Mutations in a minibinder against a Bacillus YopX domain protein

The target is a YopX protein domain-containing protein from Bacillus.

Target sequence: MILFRGKPIEDYGDTKWFYGNAVMNYEDNLAYIESPGQGFVPVEWESVSQYIGLKDSSDKKQMVFAGDIIVGKRPSHWHGGYDNVKGVVCFSGTRYGFEVNGMGGGDLHSIELIEVIGNIYDNKDLLDNEYNKLK

Starting binder sequence: SRAEAIILLKIIIDFSKLMLASKLTREEQLGLVGRMLRFASKLGKLDREAGEELERMLEELERMVENPGVTDEEIARAIEEVLAKAQEFLAQQ

Folding the sequences together gives this model.
Amino acid sequence: MILFRGKPIEDYGDTKWFYGNAVMNYEDNLAYIESPGQGFVPVEWESVSQYIGLKDSSDKKQMVFAGDIIVGKRPSHWHGGYDNVKGVVCFSGTRYGFEVNGMGGGDLHSIELIEVIGNIYDNKDLLDNEYNKLK
Amino acid sequence: SRAEAIILLKIIIDFSKLMLASKLTREEQLGLVGRMLRFASKLGKLDREAGEELERMLEELERMVENPGVTDEEIARAIEEVLAKAQEFLAQQ
């Protein structure tokens, strides 16, 4: 399924994200989400995020988007257990696919028990709270 | 700010171009016109002349779209007038 999200540039009350088709005006760096029943909604350019085609392992079965912050576990051939994963879902031009940038990162396909815990647009502090305290 | 006025004008231009290039139902047209009206109102707080003129034109366009007796060709010409006026105001920025 092809799906995008974006944060509206106007205030829509409790609605902080729109989901649908992405329409990009690259000349002016203007972005829109075409949402069923809403039509075209202007959104912040940098917030436009692609659904990667994966739902997480939580009971909510959350759709995983680029820019989401996830946790998970990767099987380890070194000790027969798991290595912890925490990082940002990103597109890799060199791998031609989505990967995780962060602790235990890399290819998404081998990560188990994926859970979306936030995103870089709303929850950046989840990535660098320890670094912010030390600085 | 001038930068915000420019963005609002460009959005109105983008919506006008979308309406001209697409086969839209009257309900879909009304949705886009309603959003353009909100942007023209915001523009009016930054550039009164541009905002008021575009708002007046968009209100007339809204009435035309709501009237089944108005042809699609008449609506298209009214959209072209909005597009041209928004482009004129953008060039003045």
């Amino acid at each position: 399924m092809i799906l995008f999200r974006g944060k509206p540039i106007e205030d829509y009350g409790d609605t902080k994200w729109f989901y649908g088709n992405a329409v990009m005006n690259y000349e002016d760096n203007l972005a829109y989400i075409e949402s069923p029943g809403q039509g075209f909604v202007p959104v912040e350019w940098e917030s436009v995020s692609q659904y990667i085609g994966l739902k997480d392992s939580s009971d909510k079965k959350q759709m995983v988007f680029a820019g989401d912050i996830i946790v998970g576990k990767r099987p380890s051939h070194w000790h027969g257990g798991y290595d912890n994963v925490k990082g940002v879902v990103c597109f890799s031009g060199t791998r031609y696919g989505f990967e995780v940038n962060g602790m235990g990162g890399g290819d998404l396909h081998s990560i188990e028990l994926i859970e979306v815990i936030g995103n870089i647009y709303d929850n950046k502090d989840l990535l660098d709270n320890e670094y912010n305290k030390l600085k | 700010s001038r930068a915000e006025a420019i963005i609002l004008l460009k959005i109105i231009i983008d919506f006008s171009k979308l309406m001209l290039a697409s086969k839209l139902t009257r309900e879909e047209q009304l949705g886009l016109v309603g959003r353009m009206l909100r942007f023209a109102s915001k523009l009016g707080k930054l550039d009164r002349e541009a905002g008021e003129e575009l708002e007046r034109m968009l209100e007339e366009l809204e009435r035309m779209v709501e009237n089944p007796g108005v042809t699609d060709e008449e609506i298209a010409r009214a959209i072209e007038e909005v597009l041209a006026k928004a482009q004129e105001f953008l060039a003045q920025q």

All structures and effects on binding here are computed rather than measured, reflecting how a structure prediction model judges the interface.

1. What does leucine in place of Ile11 do to the starting binder? Prediction: It greatly weakens binding. Ile11, on the first helix, rests against the target's Leu30 and Pro42, and with leucine the model cannot place the binder reliably. Both side chains are hydrophobic and equal in size, so the fit probably depends on isoleucine's branch close to the backbone.

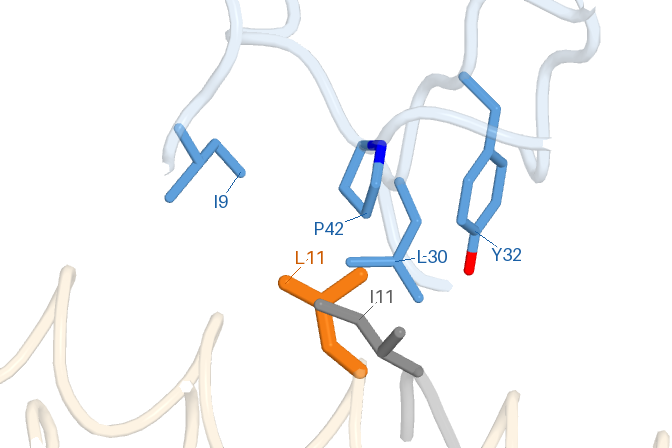
Leucine (orange) in place of binder Ile11 (gray), with target Ile9, Leu30, Tyr32 and Pro42 in blue. These views use one predicted model apiece and draw its polar contacts as dashes; the text follows the consensus of the predictions, so the two can differ.

2. What about methionine in place of Ile11? Prediction: This is a poorer predicted binder than the start, and its position on the target is uncertain. The loss is smaller than with leucine, but a flexible, unbranched chain apparently cannot reproduce isoleucine's fit against target Leu30 and Pro42.

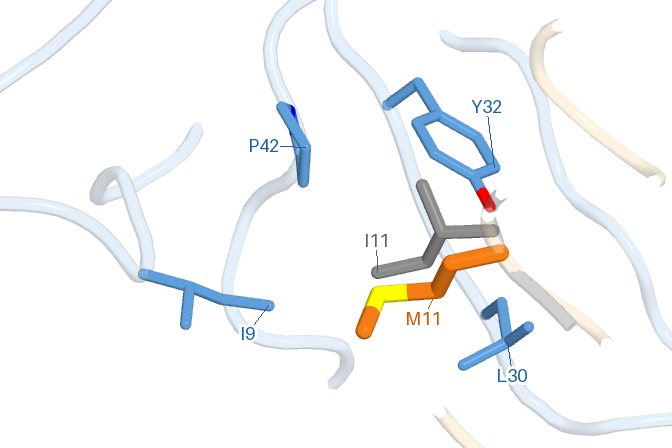
Methionine in place of binder Ile11, with target Ile9, Leu30, Tyr32 and Pro42.

3. How does the binder fare with leucine in place of Ile11 and glutamate in place of Arg38? Prediction: It ranks far worse than the start, with no dependable placement. Arg38, on the second helix, forms a salt bridge with target Glu10, which glutamate would be expected to repel. Leucine alone is already very costly, so the glutamate's share is unknown.

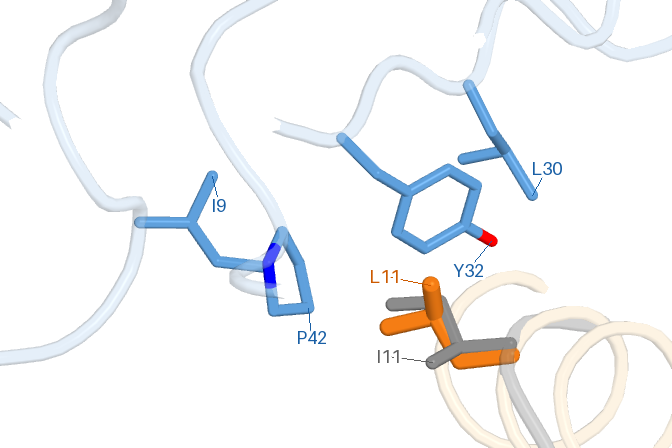
Leucine in place of binder Ile11, overlaid on the earlier design's pose, with target Leu30, Tyr32 and Pro42.

4. What follows from asparagine in place of Phe39? Prediction: The variant is much less likely to bind than the start, by the model. Phe39, on the second helix, lies against target Glu10 and Pro42. A small polar amide probably cannot cover that surface as the ring does, and no convincing complex emerges.

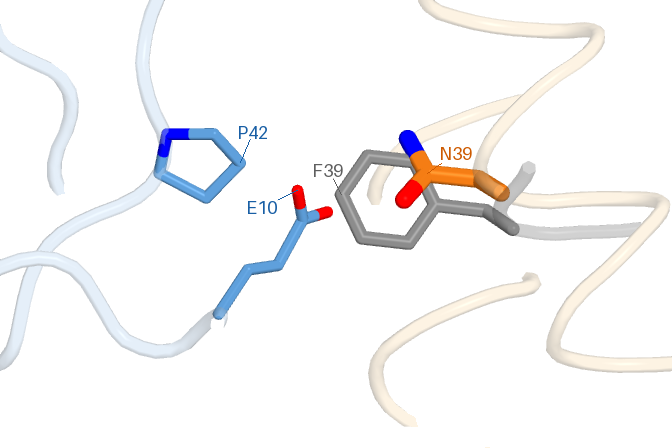
Asparagine in place of binder Phe39, with target Glu10 and Pro42.

5. How does glutamate in place of Lys10 compare with the start? Prediction: It ranks far worse. Lys10 reaches from the first helix to form a salt bridge with target Asp28. The mutation would put two negative charges together, which may be why the model no longer settles on a bound arrangement.

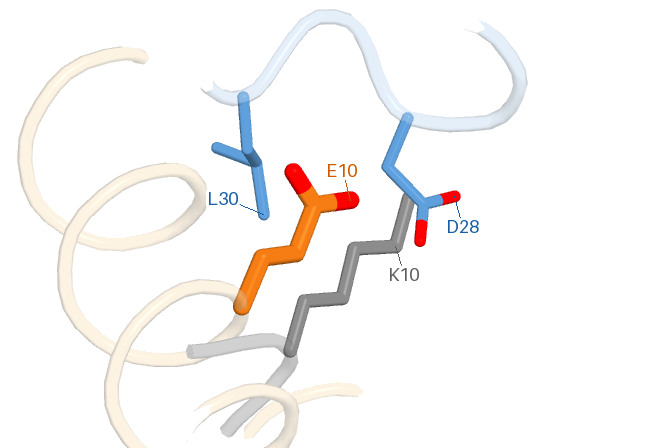
Glutamate in place of binder Lys10, with target Asp28 and Leu30.

6. What happens with arginine in place of Asp14? Prediction: Modelled binding is much weaker than for the start. Asp14, on the first helix, hydrogen bonds to target Asn25 and Tyr32, although it sits near the like charge of target Asp28. Arginine would remove that repulsion, yet leaves the binder without a reliable position. The short aspartate's hydrogen bonds seem to matter more.

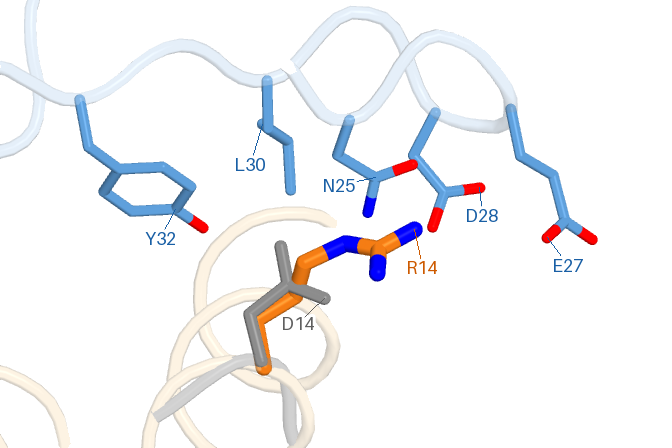
Arginine in place of binder Asp14, overlaid on the earlier design's pose, with target Asn25, Asp28 and Tyr32.

7. What comes of tryptophan in place of Phe15 together with tyrosine in place of Phe39? Prediction: The pair makes a far poorer predicted binder than the start. Phe15, on the first helix, nestles among target Tyr32, Phe40 and Pro42, while binder Phe39 meets the same proline. The bulkier side chains may not fit, but the complex is too uncertain to show this, and the trial does not separate them.

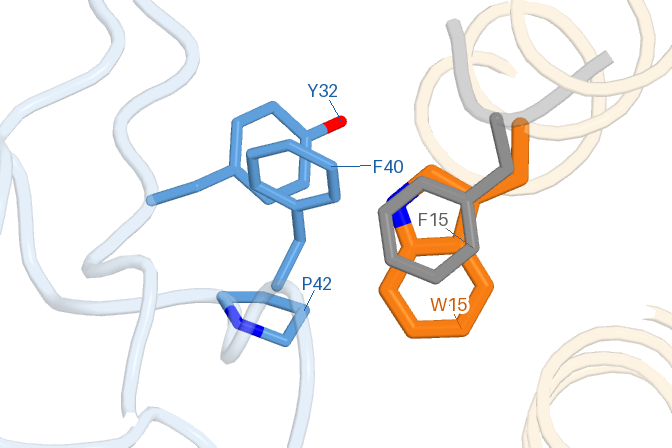
Tryptophan in place of binder Phe15, with target Tyr32, Phe40 and Pro42.

8. What does glycine in place of Arg35 do? Prediction: It ranks better than the start and is carried forward as the best design so far. Arg35, on the second helix, hydrogen bonds to target Tyr12 and Gln38 and to the backbone of Gln38 and Phe40, whereas glycine makes no lasting contact. Elsewhere, binder Lys42 gains a salt bridge to target Glu10, binder Arg38 settles against that glutamate, and binder Ile11 trades target Leu30 for Tyr32. Removing the long side chain may let the helices seat differently.

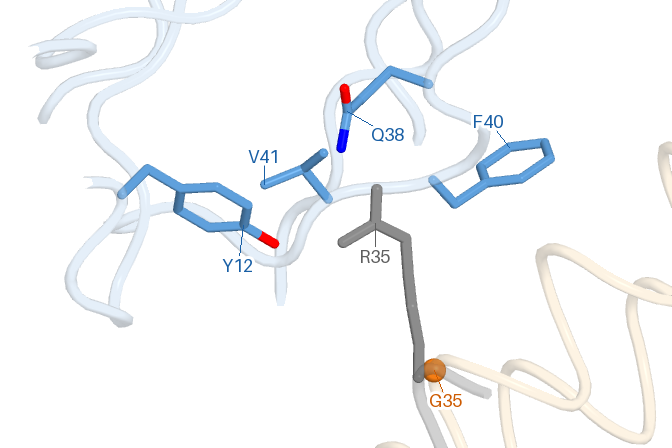
Glycine in place of binder Arg35, with target Tyr12, Gln38, Phe40 and Val41.

9. What about phenylalanine in place of Leu32 plus valine in place of Phe39? Prediction: This is a poorer predicted binder than the best design so far. Either residue at position 32, on the second helix, contacts target Phe40. Valine, however, loses target Pro42 and only grazes Glu10. That lost packing is a plausible cause, even as binder Arg38 gains packing against target Tyr12, though neither mutation is tested alone.

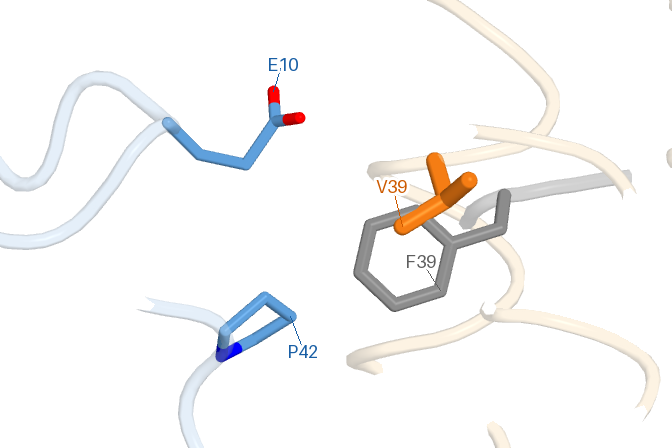
Valine in place of binder Phe39, with target Glu10 and Pro42.

10. How does arginine in place of Ile7 fare? Prediction: It ranks about level with the best design so far and is not kept. Ile7, on the first helix, only brushes target Leu30. Arginine reaches target Ile9 and forms a salt bridge with Glu44, while binder Ile11 regains target Leu30. The added contacts do not explain the unchanged ranking.

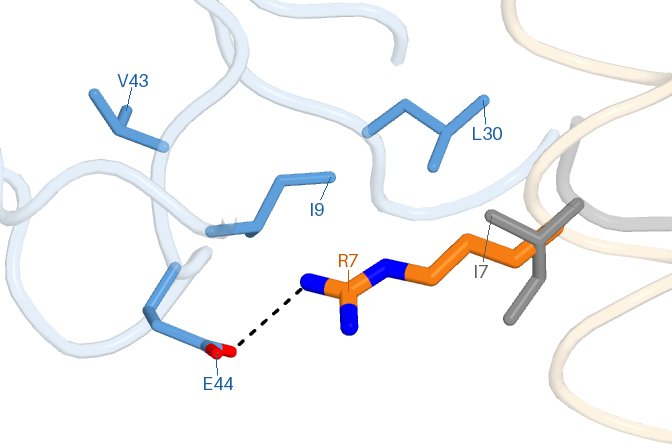
Arginine in place of binder Ile7, with target Ile9, Leu30, Val43 and Glu44.

11. And valine in place of Ile7? Prediction: Expected binding is essentially unchanged, and isoleucine stays. Valine skims target Leu30 just as lightly. Together with the arginine result, this suggests a tolerant position at the edge of the interface.

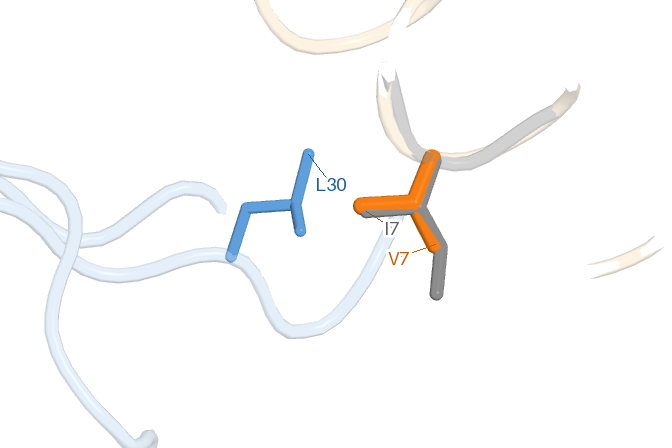
Valine in place of binder Ile7, with target Leu30.

12. What is the effect of tyrosine in place of Asp14? Prediction: The variant ranks far worse than the best design so far, and the model cannot dock it with confidence. Tyrosine can form hydrogen bonds, but its hydroxyl lies much farther from the backbone, probably too far to replace aspartate's bonds to target Asn25 and Tyr32.

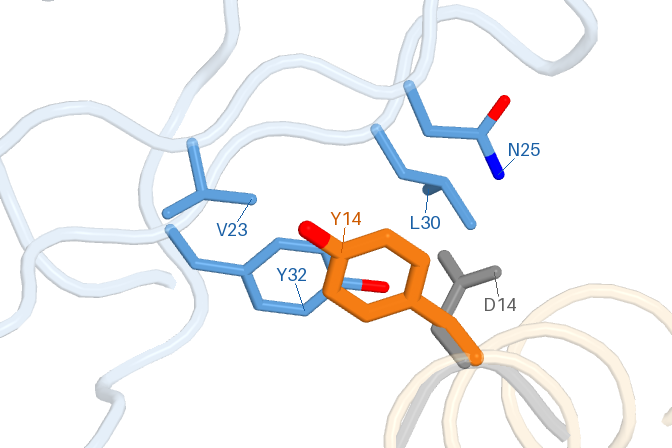
Tyrosine in place of binder Asp14, overlaid on the earlier design's pose, with target Val23, Asn25, Leu30 and Tyr32.

13. What do glutamate in place of Arg38 and leucine in place of Phe39 do together? Prediction: They sharply weaken modelled binding, leaving no trustworthy complex. In the best design so far, Arg38 pairs with target Glu10 and hydrogen bonds to Tyr12, while Phe39 covers target Glu10 and Pro42. Charge repulsion and the missing ring could both contribute.

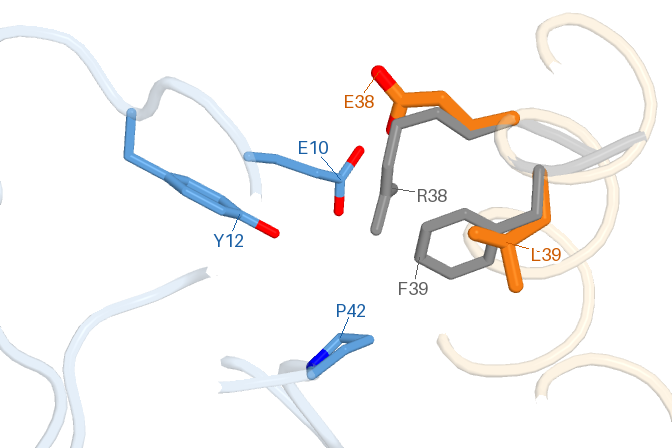
Glutamate and leucine in place of binder Arg38 and Phe39, overlaid on the earlier design's pose, with target Glu10, Tyr12 and Pro42.

14. How does valine in place of Asp14 compare? Prediction: By the model, it is much less likely to bind than the best design so far, and its placement is unresolved. Valine is compact, but its side chain cannot hydrogen bond to target Asn25 or Tyr32. Excess bulk alone therefore seems not to explain the losses here, which points to aspartate's polar contacts.

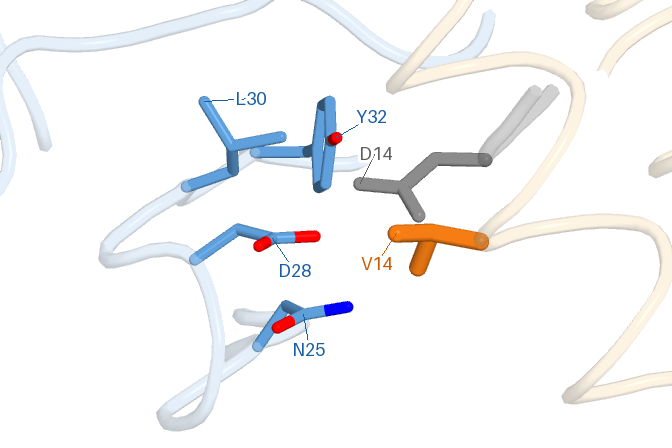
Valine in place of binder Asp14, with target Asn25, Asp28, Leu30 and Tyr32.

15. What happens with methionine in place of Leu18 and aspartate in place of Leu32? Prediction: The result is a far better predicted binder, and both mutations join Gly35 in the best design so far. Each leucine contacts only target Phe40. Met18, on the first helix, extends to target Val23 and Tyr32 as well, while Asp32 lies against target Gly39 and Phe40 and hydrogen bonds to the latter's backbone. Binder Glu28 also gains a hydrogen bond to the backbone of target Gly37. Binder Ile11 shifts from target Tyr32 and Pro42 to Leu30, and binder Phe15 leaves that tyrosine. Broader hydrophobic contact and new backbone bonds may both help, but neither mutation can be credited alone.

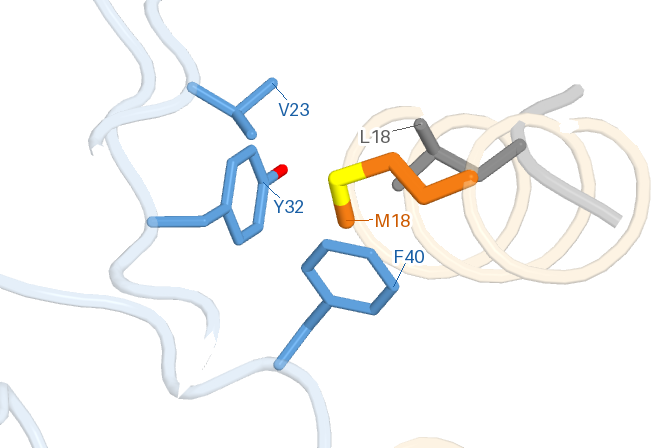
Methionine in place of binder Leu18, with target Val23, Tyr32 and Phe40.

16. What about glutamine in place of Ser22 with histidine in place of Asp32? Prediction: This ranks far worse than the best design so far. Ser22, in a binder loop, sits against target Phe40, which glutamine hardly contacts. Histidine still meets Phe40 but loses the backbone hydrogen bond and target Gly39, and packing shifts along the first helix, with Met18 losing target Tyr32. This region may favor short side chains, though the two effects are not separated.

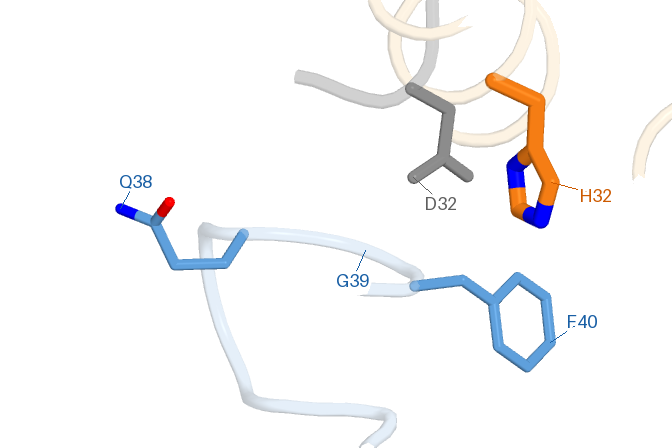
Histidine in place of binder Asp32, with target Gln38, Gly39 and Phe40.

17. What does arginine in place of Gly35 do in this setting? Prediction: The variant is about as likely to bind as the best design so far, so glycine stays. The restored arginine hydrogen bonds to target Gln38 and the backbone of Gln38 and Phe40, and touches Val41, for no net gain. Glycine's advantage in trial 8 thus appears to depend on the surrounding residues.

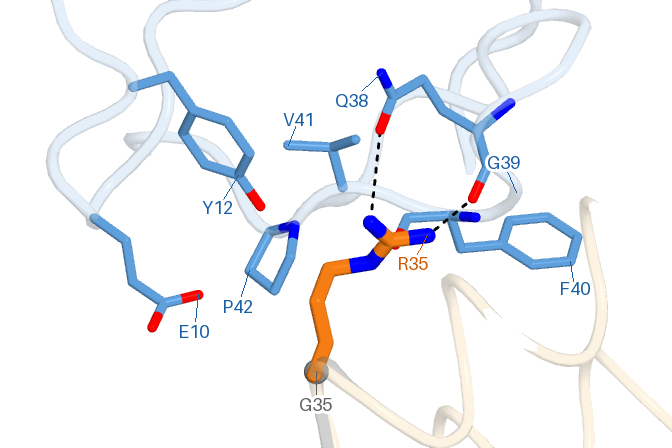
Arginine in place of binder Gly35, with target Tyr12, Gln38, Phe40 and Val41.

18. How does the binder fare with isoleucine in place of Lys10 and glutamine in place of Glu28? Prediction: It becomes a far poorer predicted binder, with no clear bound position. Isoleucine cannot keep the salt bridge to target Asp28. Glu28, on the second helix, lies along target Gly37 and Gly39, and glutamine may alter its backbone hydrogen bond. Trial 5 makes the lost lysine a suspect, but glutamine's own effect is unknown.

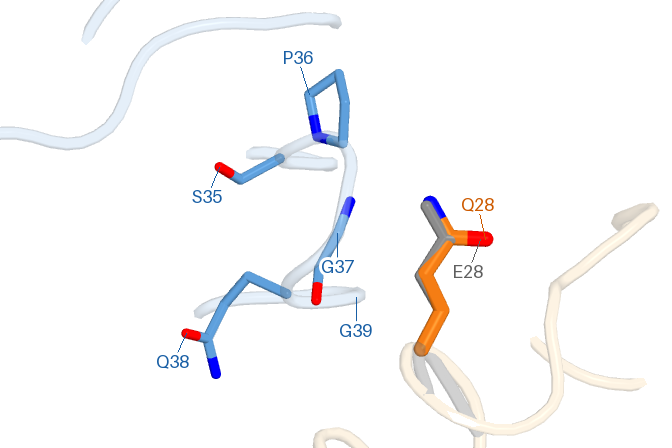
Glutamine in place of binder Glu28, overlaid on the earlier design's pose, with target Pro36, Gly37, Gln38 and Gly39.

19. What follows from tyrosine in place of Phe39 and aspartate in place of Asn67? Prediction: The pair ranks worse than the best design so far. Tyrosine keeps the ring's contacts with target Ile9, Glu10 and Pro42 and adds a hydrogen bond to Glu10, while binder Phe15 regains target Tyr32. However, binder Arg38 loses its salt bridge to Glu10, perhaps because the hydroxyl competes for it. Binder loop position 67 makes no consistent target contact with either residue, although an indirect effect remains possible.

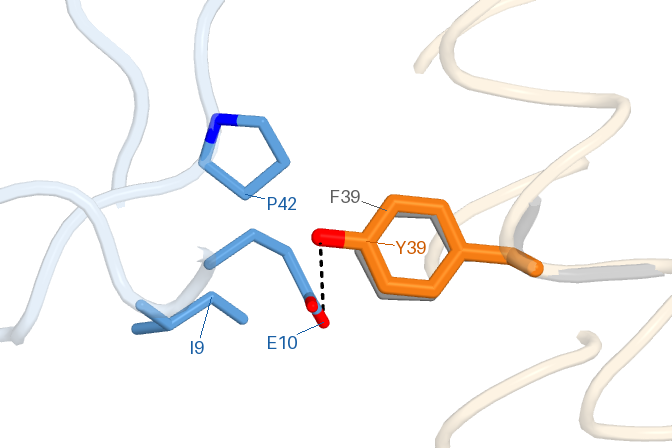
Tyrosine in place of binder Phe39, with target Ile9, Glu10 and Pro42.

The best design overall comes from trial 15, with methionine in place of Leu18, aspartate in place of Leu32 and glycine in place of Arg35. It ranks far better than the start, and its interface is predicted with confidence.

Final binder sequence: SRAEAIILLKIIIDFSKMMLASKLTREEQLGDVGGMLRFASKLGKLDREAGEELERMLEELERMVENPGVTDEEIARAIEEVLAKAQEFLAQQ

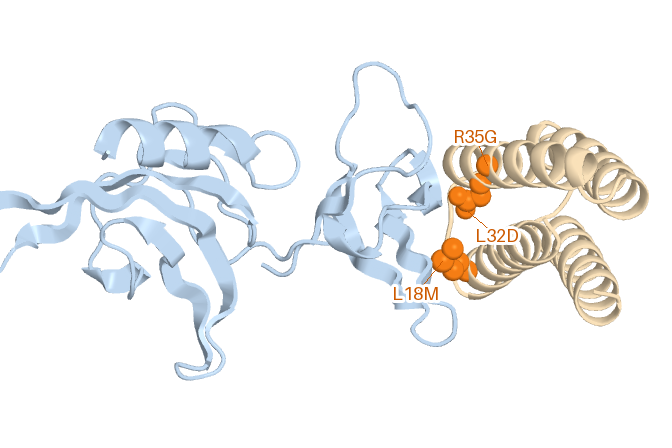
The whole final complex, with the target pale blue, the binder pale orange and side chains that differ from the start as orange spheres.

What does this target want from a binder? The predictions favor two helices with a hydrophobic center. On the first, Ile11 meets target Leu30, Phe15 covers target Phe40 and Pro42, and the flexible Met18 spans target Val23, Tyr32 and Phe40. On the second, the ring of Phe39 covers target Ile9, Glu10 and Pro42.

Around that center, they favor positive charges facing the target's acidic loop residues: Lys10 for target Asp28, and Arg38 and Lys42 for target Glu10. They also favor carboxylates that accept hydrogen bonds: Asp14 from target Asn25 and Tyr32, and Glu28 and Asp32 from the target backbone at Gly37 and Phe40. The support for binder positions 18, 28, 32 and 38 comes from paired mutations, and for 42 from contacts alone. Position 7 tolerates valine or arginine, and position 35 takes glycine or arginine in the final design.

The predictions argue against reversing the binder's charges at the salt bridges, replacing Asp14, exchanging Ile11 even for similar hydrophobic residues, or shrinking Phe39. Larger side chains at binder positions 15, 22, 32 and 39 also fare poorly in the combinations tried.